Minibinder design against a YwpF-like protein

The starting design is a helical minibinder of 77 residues that lies across the beta strands of its target, a YwpF-like protein from Bacillaceae. All structures here are computed, and the effect of each change is judged from those models rather than measured.

Target sequence: MKTFKLAALSILHDEVHREDISLIDGLIINKEDNRNRWLIEMYLDKKYEELFSRLQQANEEFRLQVTISHKSNDPANMLATVRSITRMSEHMSVLMDGLLVRNKTDLAEIVLANLVEQGLQGEALLKEFKHQLHERRGIKETVKGV

Starting design: MTVEEKLNMLREMLKASDVSEEEKAELLKLIDQVEFDYKNGKPVDGYIEEILAMVSKYEQLALIVIRIQQAIHEAQQ

Folding the sequences together gives this model.
């Protein structure tokens, strides 16, 4: 696993609406598992509790842009879910599971590999594969070398 | 955030956690020792590893300890 500073994070609510999250501190970890899985940890003002509690309770996959190591770096696009929230008197800590979206072909390969690993076969595999790609349509790819 | 501010964040999260009161007391003593030795330029690796071992099953606590370890390493460069 490789760990990096989380320099910035924005939630992409829809095609035109994004929410920049004011990080007090952040850490992002590449699991290096050939599945583009990352861990994201944020230390935040407690004002974000309603937002992340709602995302956690819905068990909702949502879209992120993250800037890794330095604020000047190009953002990476991720799909995320909230894993846990620790609540303190003035602050909160949010742990998220992230899936890096390099490009749509890579995403499709990862989705397929995961479904095969779960033991899906035949028409069940095809149905679930189409469903997951449909749910993720319009996802932004991560620009490399721009 | 400074190393000292991250240590305070760890104290806050520890107090909010499900860690037993006996283990919390031991961990707080170790955190105090890390802060003291860090401020005096002494090596803290042993105490950091001891804290990490004690909190390893508490994923968010372990991640903060890793963040503190990285911050100390960066401050020494």

On one side, the binder's Met1 and its helix 1 residues Lys6, Met9, Glu12 and Met13 cover a patch that includes the target's Asp25, Tyr43 and Met88. On the other, helix 4 presents Glu59, Gln60, Leu63, Arg67 and Gln70 to a stretch running from the target's Arg83 past Leu95 and Glu41 to Thr3. Each mutant is made from the working design, the best so far, and compared with it.

1. The predicted affinity of Ile66Phe comes out even with the starting design. Ile66, in helix 4, only grazes the target's Thr3, whereas the larger phenyl ring rests against it. The extra contact brings no evident benefit, and Ile66 stays.

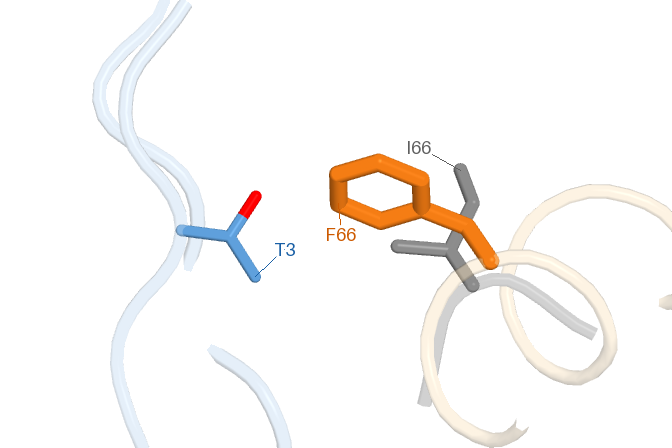
Ile66Phe beside the target's Thr3, with the old side chain in gray, the new one in orange and target residues in blue. Each close-up shows one of several predicted models, with close polar atoms joined by dashes; some don't hold up in repeat predictions, and the text doesn't count them.

2. The Ala16Asp mutant is predicted to be a weaker binder. Ala16, in helix 1, lies just within reach of the target's Thr86, Arg87 and Met88. The mutant cannot be placed reliably on the target, so its contacts are uncertain. A carboxylate may be costly to shield from water here, and the change is dropped.

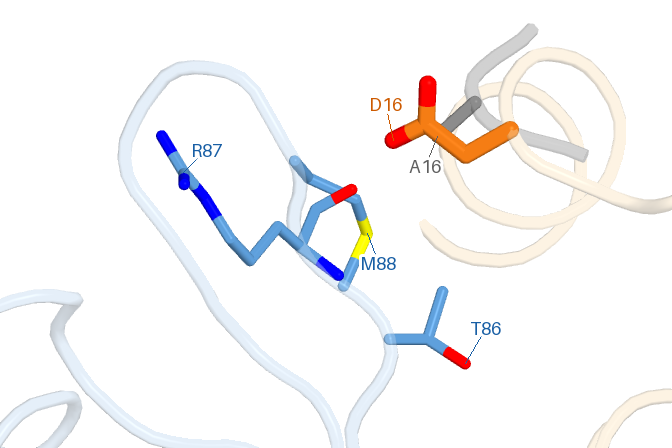
Ala16Asp with the target's Thr86, Arg87 and Met88.

3. With Ala16Met applied, binding is presumably maintained. Methionine brushes the same three target residues as lightly as alanine does. Since a long, neutral side chain is tolerated, the trouble with aspartate is probably not size. Ala16 stays.

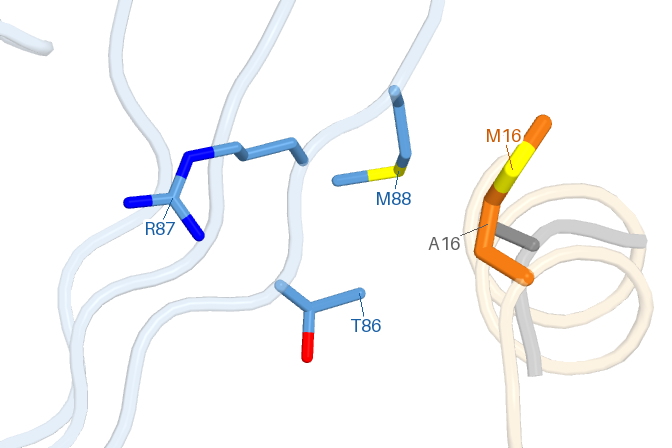
Ala16Met with the target's Thr86, Arg87 and Met88.

4. For Met1Pro, predicted binding goes up sharply. At the binder's N-terminus, proline keeps methionine's contacts with the target's Ile24 and Asp25 but no longer reaches Tyr43. In helix 4, Ile66 and Arg67 both gain contact with the target's Leu27. The compact, rigid ring may let the whole binder settle more snugly. This mutant becomes the working design.

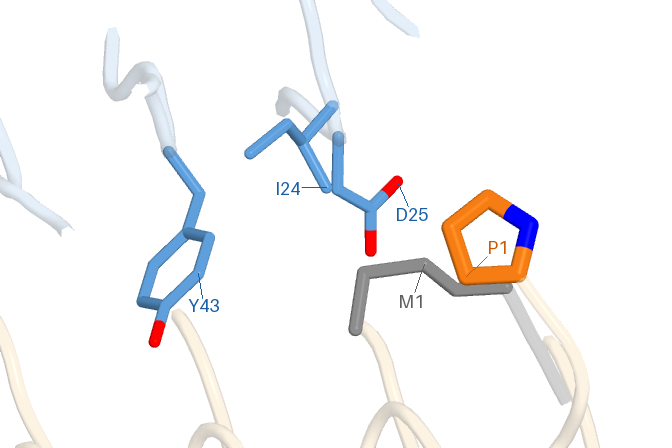
Met1Pro with the target's Ile24, Asp25 and Tyr43.

5. Once Gln60His+Gln70Leu is in the sequence, affinity is expected to be much higher. Both changes are in helix 4. His60 keeps glutamine's hydrogen bonds to the target's Ser84 and Ser93, though not those to Thr86 or the Ser93 backbone. Its ring also lies against Ser84, Ile85, Ser93, Val94 and Leu95, where glutamine packs only against Leu95.

Gln70 by now hardly reaches the target's Thr3 and Leu27, whereas Leu70 makes a nonpolar contact with Phe4. The binder's Leu63 also gains contact with Leu95. Either change could account for the gain, and both enter the working design.

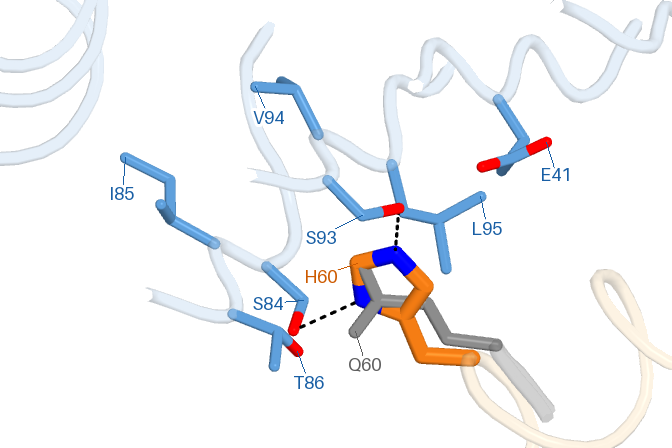
Gln60His with the target's Glu41, Ser84, Ile85, Thr86, Ser93, Val94 and Leu95.

6. The predicted affinity of Met9Ile comes out far behind the working design. Met9, in helix 1, spans the target's Asp25 and Tyr43, while isoleucine touches only Tyr43. The shorter, branched side chain seems unable to follow the same surface, so Met9 stays.

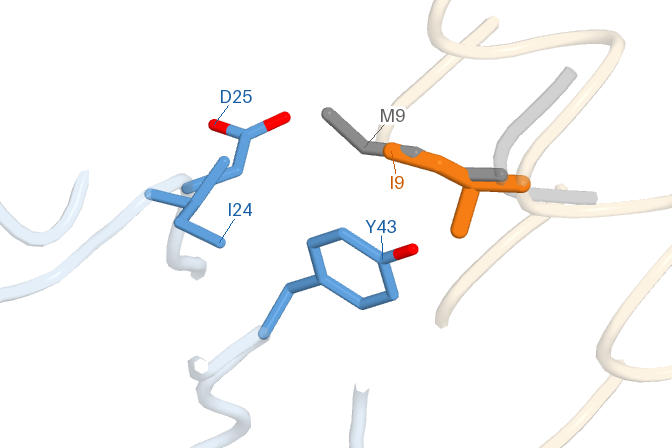
Met9Ile with the target's Ile24, Asp25 and Tyr43.

7. The Pro1His mutant is modelled as a much weaker binder. Histidine stays against the target's Ile24 and hydrogen-bonds to its backbone, but lets go of Asp25. The binder's His60 gains a hydrogen bond to Thr86 and loses packing against Ser84, while Glu12 gains packing against the target's His91. The new contacts apparently cannot replace proline's compact fit, and Pro1 stays.

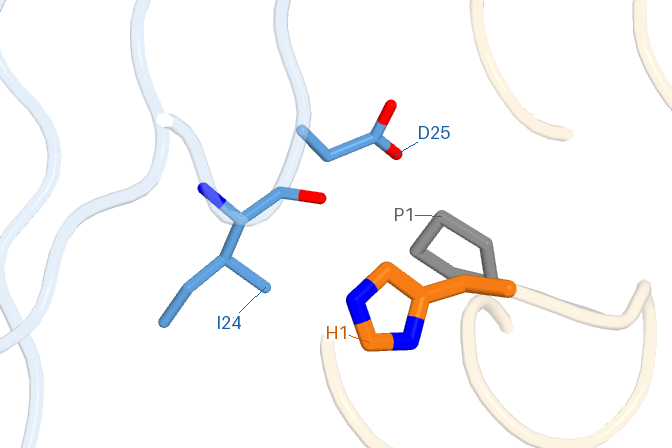
Pro1His with the target's Ile24 and Asp25.

8. With Met9Trp applied, binding is predicted to be greatly reduced. The indole keeps the target's Asp25 and Tyr43 and adds Ile24, but other binder residues give way. Pro1 leaves Asp25, Glu12 loses its hydrogen bond to His91, and His60 stops packing against Ser84. The bulk probably disturbs how the binder sits, and the change is dropped.

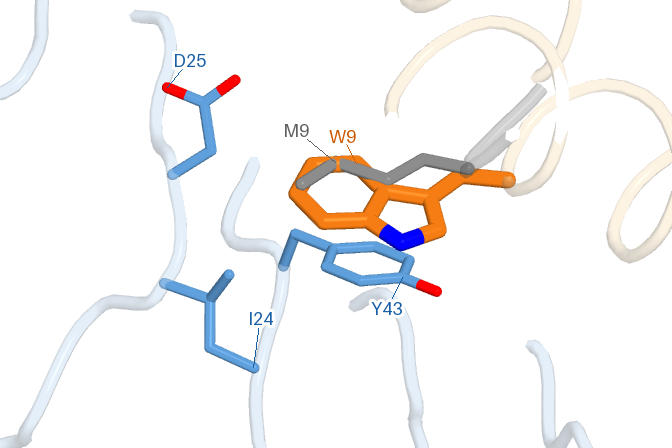
Met9Trp with the target's Ile24, Asp25 and Tyr43.

9. For Lys57Glu, predicted binding stays put. Neither side chain at this binder loop position makes a lasting contact with the target, which may be why reversing the charge matters little. The binder's Glu12 gains packing against His91 to no apparent effect. Lys57 stays.

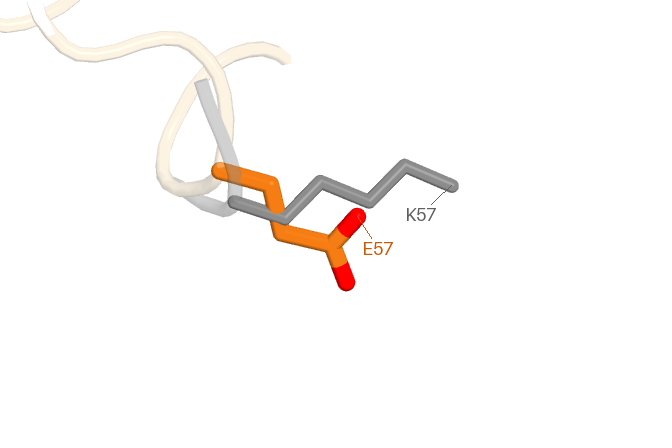
Lys57Glu, with no target residue near enough to be drawn.

10. Once Gly46Glu is in the sequence, affinity is expected to be about unchanged. Glutamate generally suits a helix better than glycine, but neither engages the target from this position in helix 3. The change is not kept.

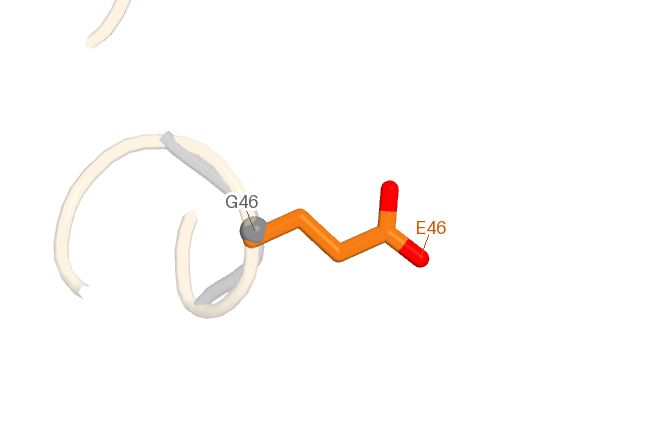
Gly46Glu, with no target residue within drawing range.

11. The predicted affinity of Glu12Tyr comes out far behind. Glu12, in helix 1, hydrogen-bonds to the target's Tyr43 and His91 and rests on Met88. Tyrosine instead bonds to the backbone of Arg87 and lies against Arg87 and Met88. The binder shifts on the target, pulling Pro1 off Asp25, Met13 off Met88 and Leu63 off Leu27. The ring seems to fit only at the expense of the wider interface, so Glu12 stays.

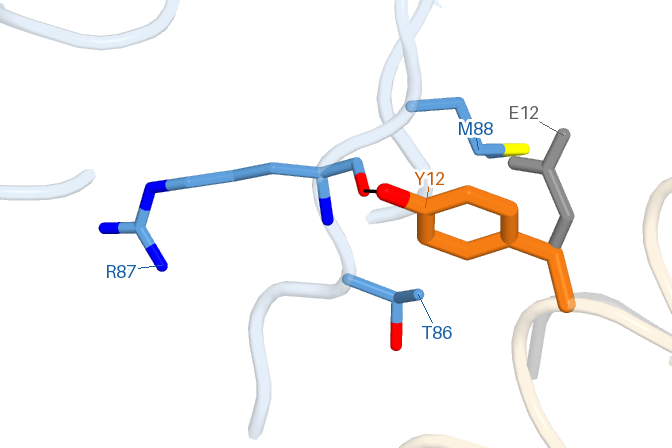
Glu12Tyr with the target's Thr86, Arg87 and Met88, the old binder laid onto the new pose.

12. The Arg67Gln mutant is predicted to be a much weaker binder. From helix 4, Arg67 lies along the target's Asp25, Gly26 and Leu27 and forms salt bridges with both Asp25 and Glu41. Glutamine keeps Leu27 and hydrogen-bonds to Asp25 and the Gly26 backbone, but has no charge to offset the two carboxylates. The binder's His60 also loses its hydrogen bonds to Ser84 and Ser93. The lost salt bridges are the likely cause, and Arg67 stays.

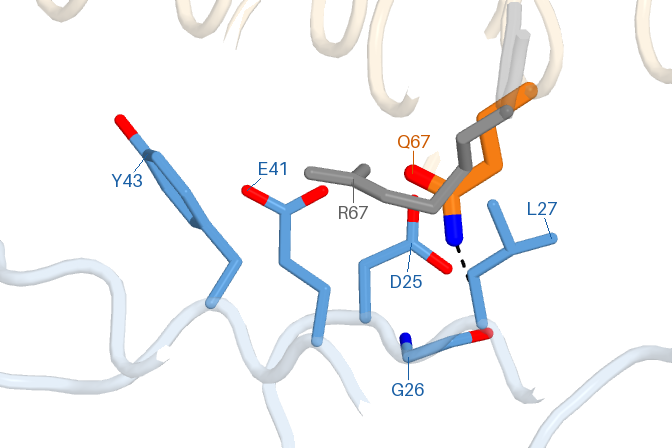
Arg67Gln with the target's Asp25, Gly26, Leu27, Glu41 and Tyr43.

13. With Met9Phe applied, binding is presumably reduced, though less severely than with isoleucine or tryptophan. Phenylalanine keeps the target's Tyr43 and trades Asp25 for Ile24. The binder's His60 loses packing against Ser84, and Ile66 leaves Leu27. All three replacements are hydrophobic, which suggests that methionine's slim, flexible shape is what counts. Met9 stays.

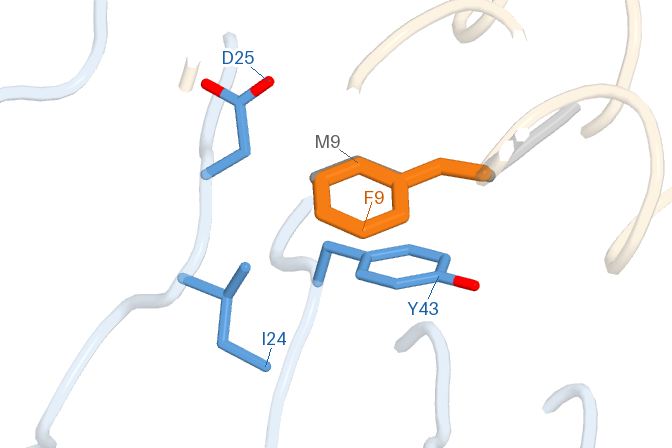
Met9Phe with the target's Ile24, Asp25 and Tyr43.

14. For Lys6Ile, predicted binding goes down sharply. Lys6, in helix 1, forms a salt bridge with the target's Asp25, while isoleucine makes no lasting contact. The binder's Pro1 also leaves Ile24, and Glu12 loses its hydrogen bonds to Tyr43 and His91. New packing of Met9 on Met88 and Leu63 on Ile29 does not compensate. The charge pair appears to anchor helix 1, so Lys6 stays.

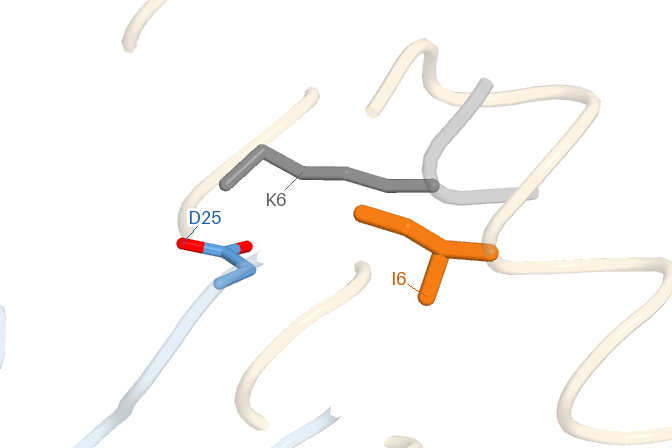
Lys6Ile with the target's Asp25.

15. Once Ile64Ser is in the sequence, affinity is expected to be higher. Ile64, in helix 4, presses against the target's Glu41, whereas serine makes no lasting target contact. The binder's Arg67 now packs against Glu41 as well as pairing with its charge, although Pro1 loses Ile24. Removing a hydrophobic group beside the carboxylate plausibly makes room for the arginine. This mutant becomes the working design.

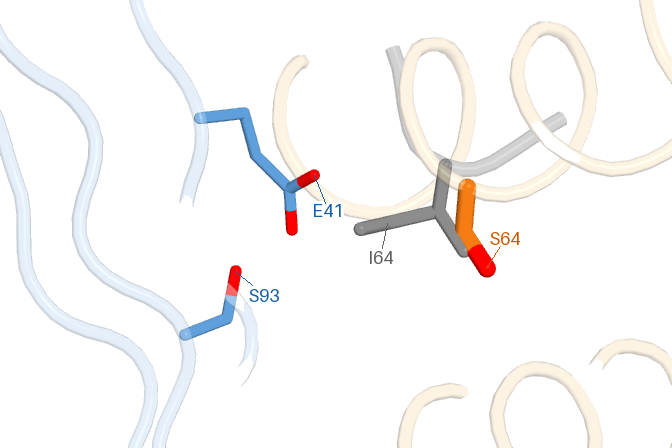
Ile64Ser with the target's Glu41 and Ser93.

16. The predicted affinity of Met13Lys comes out far behind. Met13, in helix 1, nestles among the target's Tyr43, Met88 and Ser93. Lysine keeps Met88, hydrogen-bonds to Ser93 and forms a salt bridge with Glu41, but loses Tyr43. The binder's Met9 also leaves Asp25, and His60 stops packing against Ser84 and Ile85. The salt bridge probably cannot repay the cost of burying a charge in place of nonpolar packing. Met13 stays.

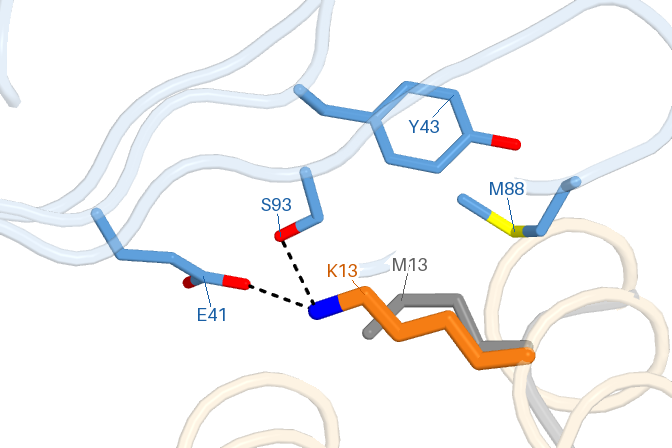
Met13Lys with the target's Glu41, Tyr43, Met88 and Ser93.

17. The Arg67Thr+Leu70Met mutant is modelled as a much weaker binder. Threonine keeps only the target's Leu27 and forfeits both salt bridges, while Met70 adds Thr3 and Leu27 to leucine's contact with Phe4. Smaller rearrangements include the binder's Met13 leaving Ser93. Losing the arginine is the likelier cause, given the result for Arg67Gln, but Leu70Met is not tested alone. Neither change is kept.

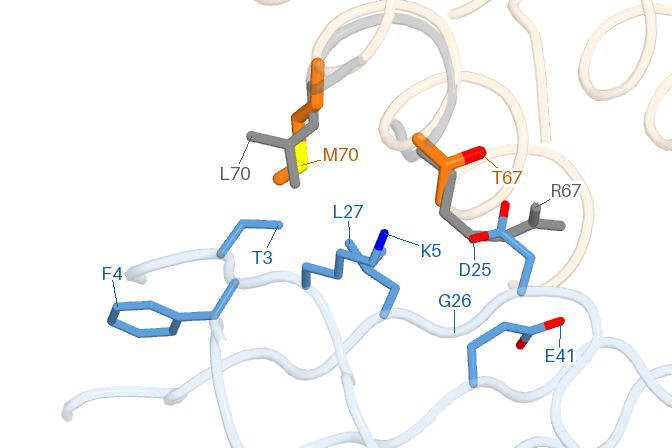
Arg67Thr+Leu70Met with the target's Thr3, Phe4, Lys5, Asp25, Gly26, Leu27 and Glu41.

The best design overall carries Met1Pro+Gln60His+Ile64Ser+Gln70Leu. It is predicted to bind far better than the starting design, and its interface is modelled with confidence.

Final design: PTVEEKLNMLREMLKASDVSEEEKAELLKLIDQVEFDYKNGKPVDGYIEEILAMVSKYEHLALSVIRIQLAIHEAQQ

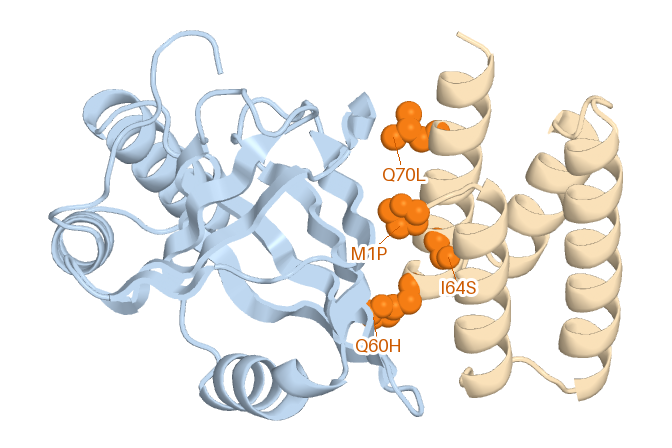
The whole final complex, with the target in pale blue, the binder in pale orange and the side chains that differ from the start as orange spheres.

For this target, the predictions favor long, positively charged side chains facing the acidic pair, with the binder's Lys6 on Asp25 and Arg67 bridging Asp25 and Glu41. A small residue at binder position 64 appears to give that arginine room. Around the target's Tyr43 and Met88, they favor flexible methionines at binder positions 9 and 13 and glutamate at 12, with a compact proline at position 1 beside Asp25.

In helix 4, His60 and Leu70 are favored as a pair. Histidine combines hydrogen bonding with packing across the target's Ser84 to Thr86 and Ser93 to Leu95, and leucine meets Phe4. The binder's Glu59 pairs with Arg83, and Leu63 covers the target's Leu27, Leu39, Glu41 and Leu95, though neither is varied here.

The predictions argue against neutral replacements at binder positions 6 and 67, branched or aromatic side chains at 9, histidine at 1, tyrosine at 12, lysine at 13 and aspartate at 16. Added contacts are favored only where they leave the rest of the interface well seated.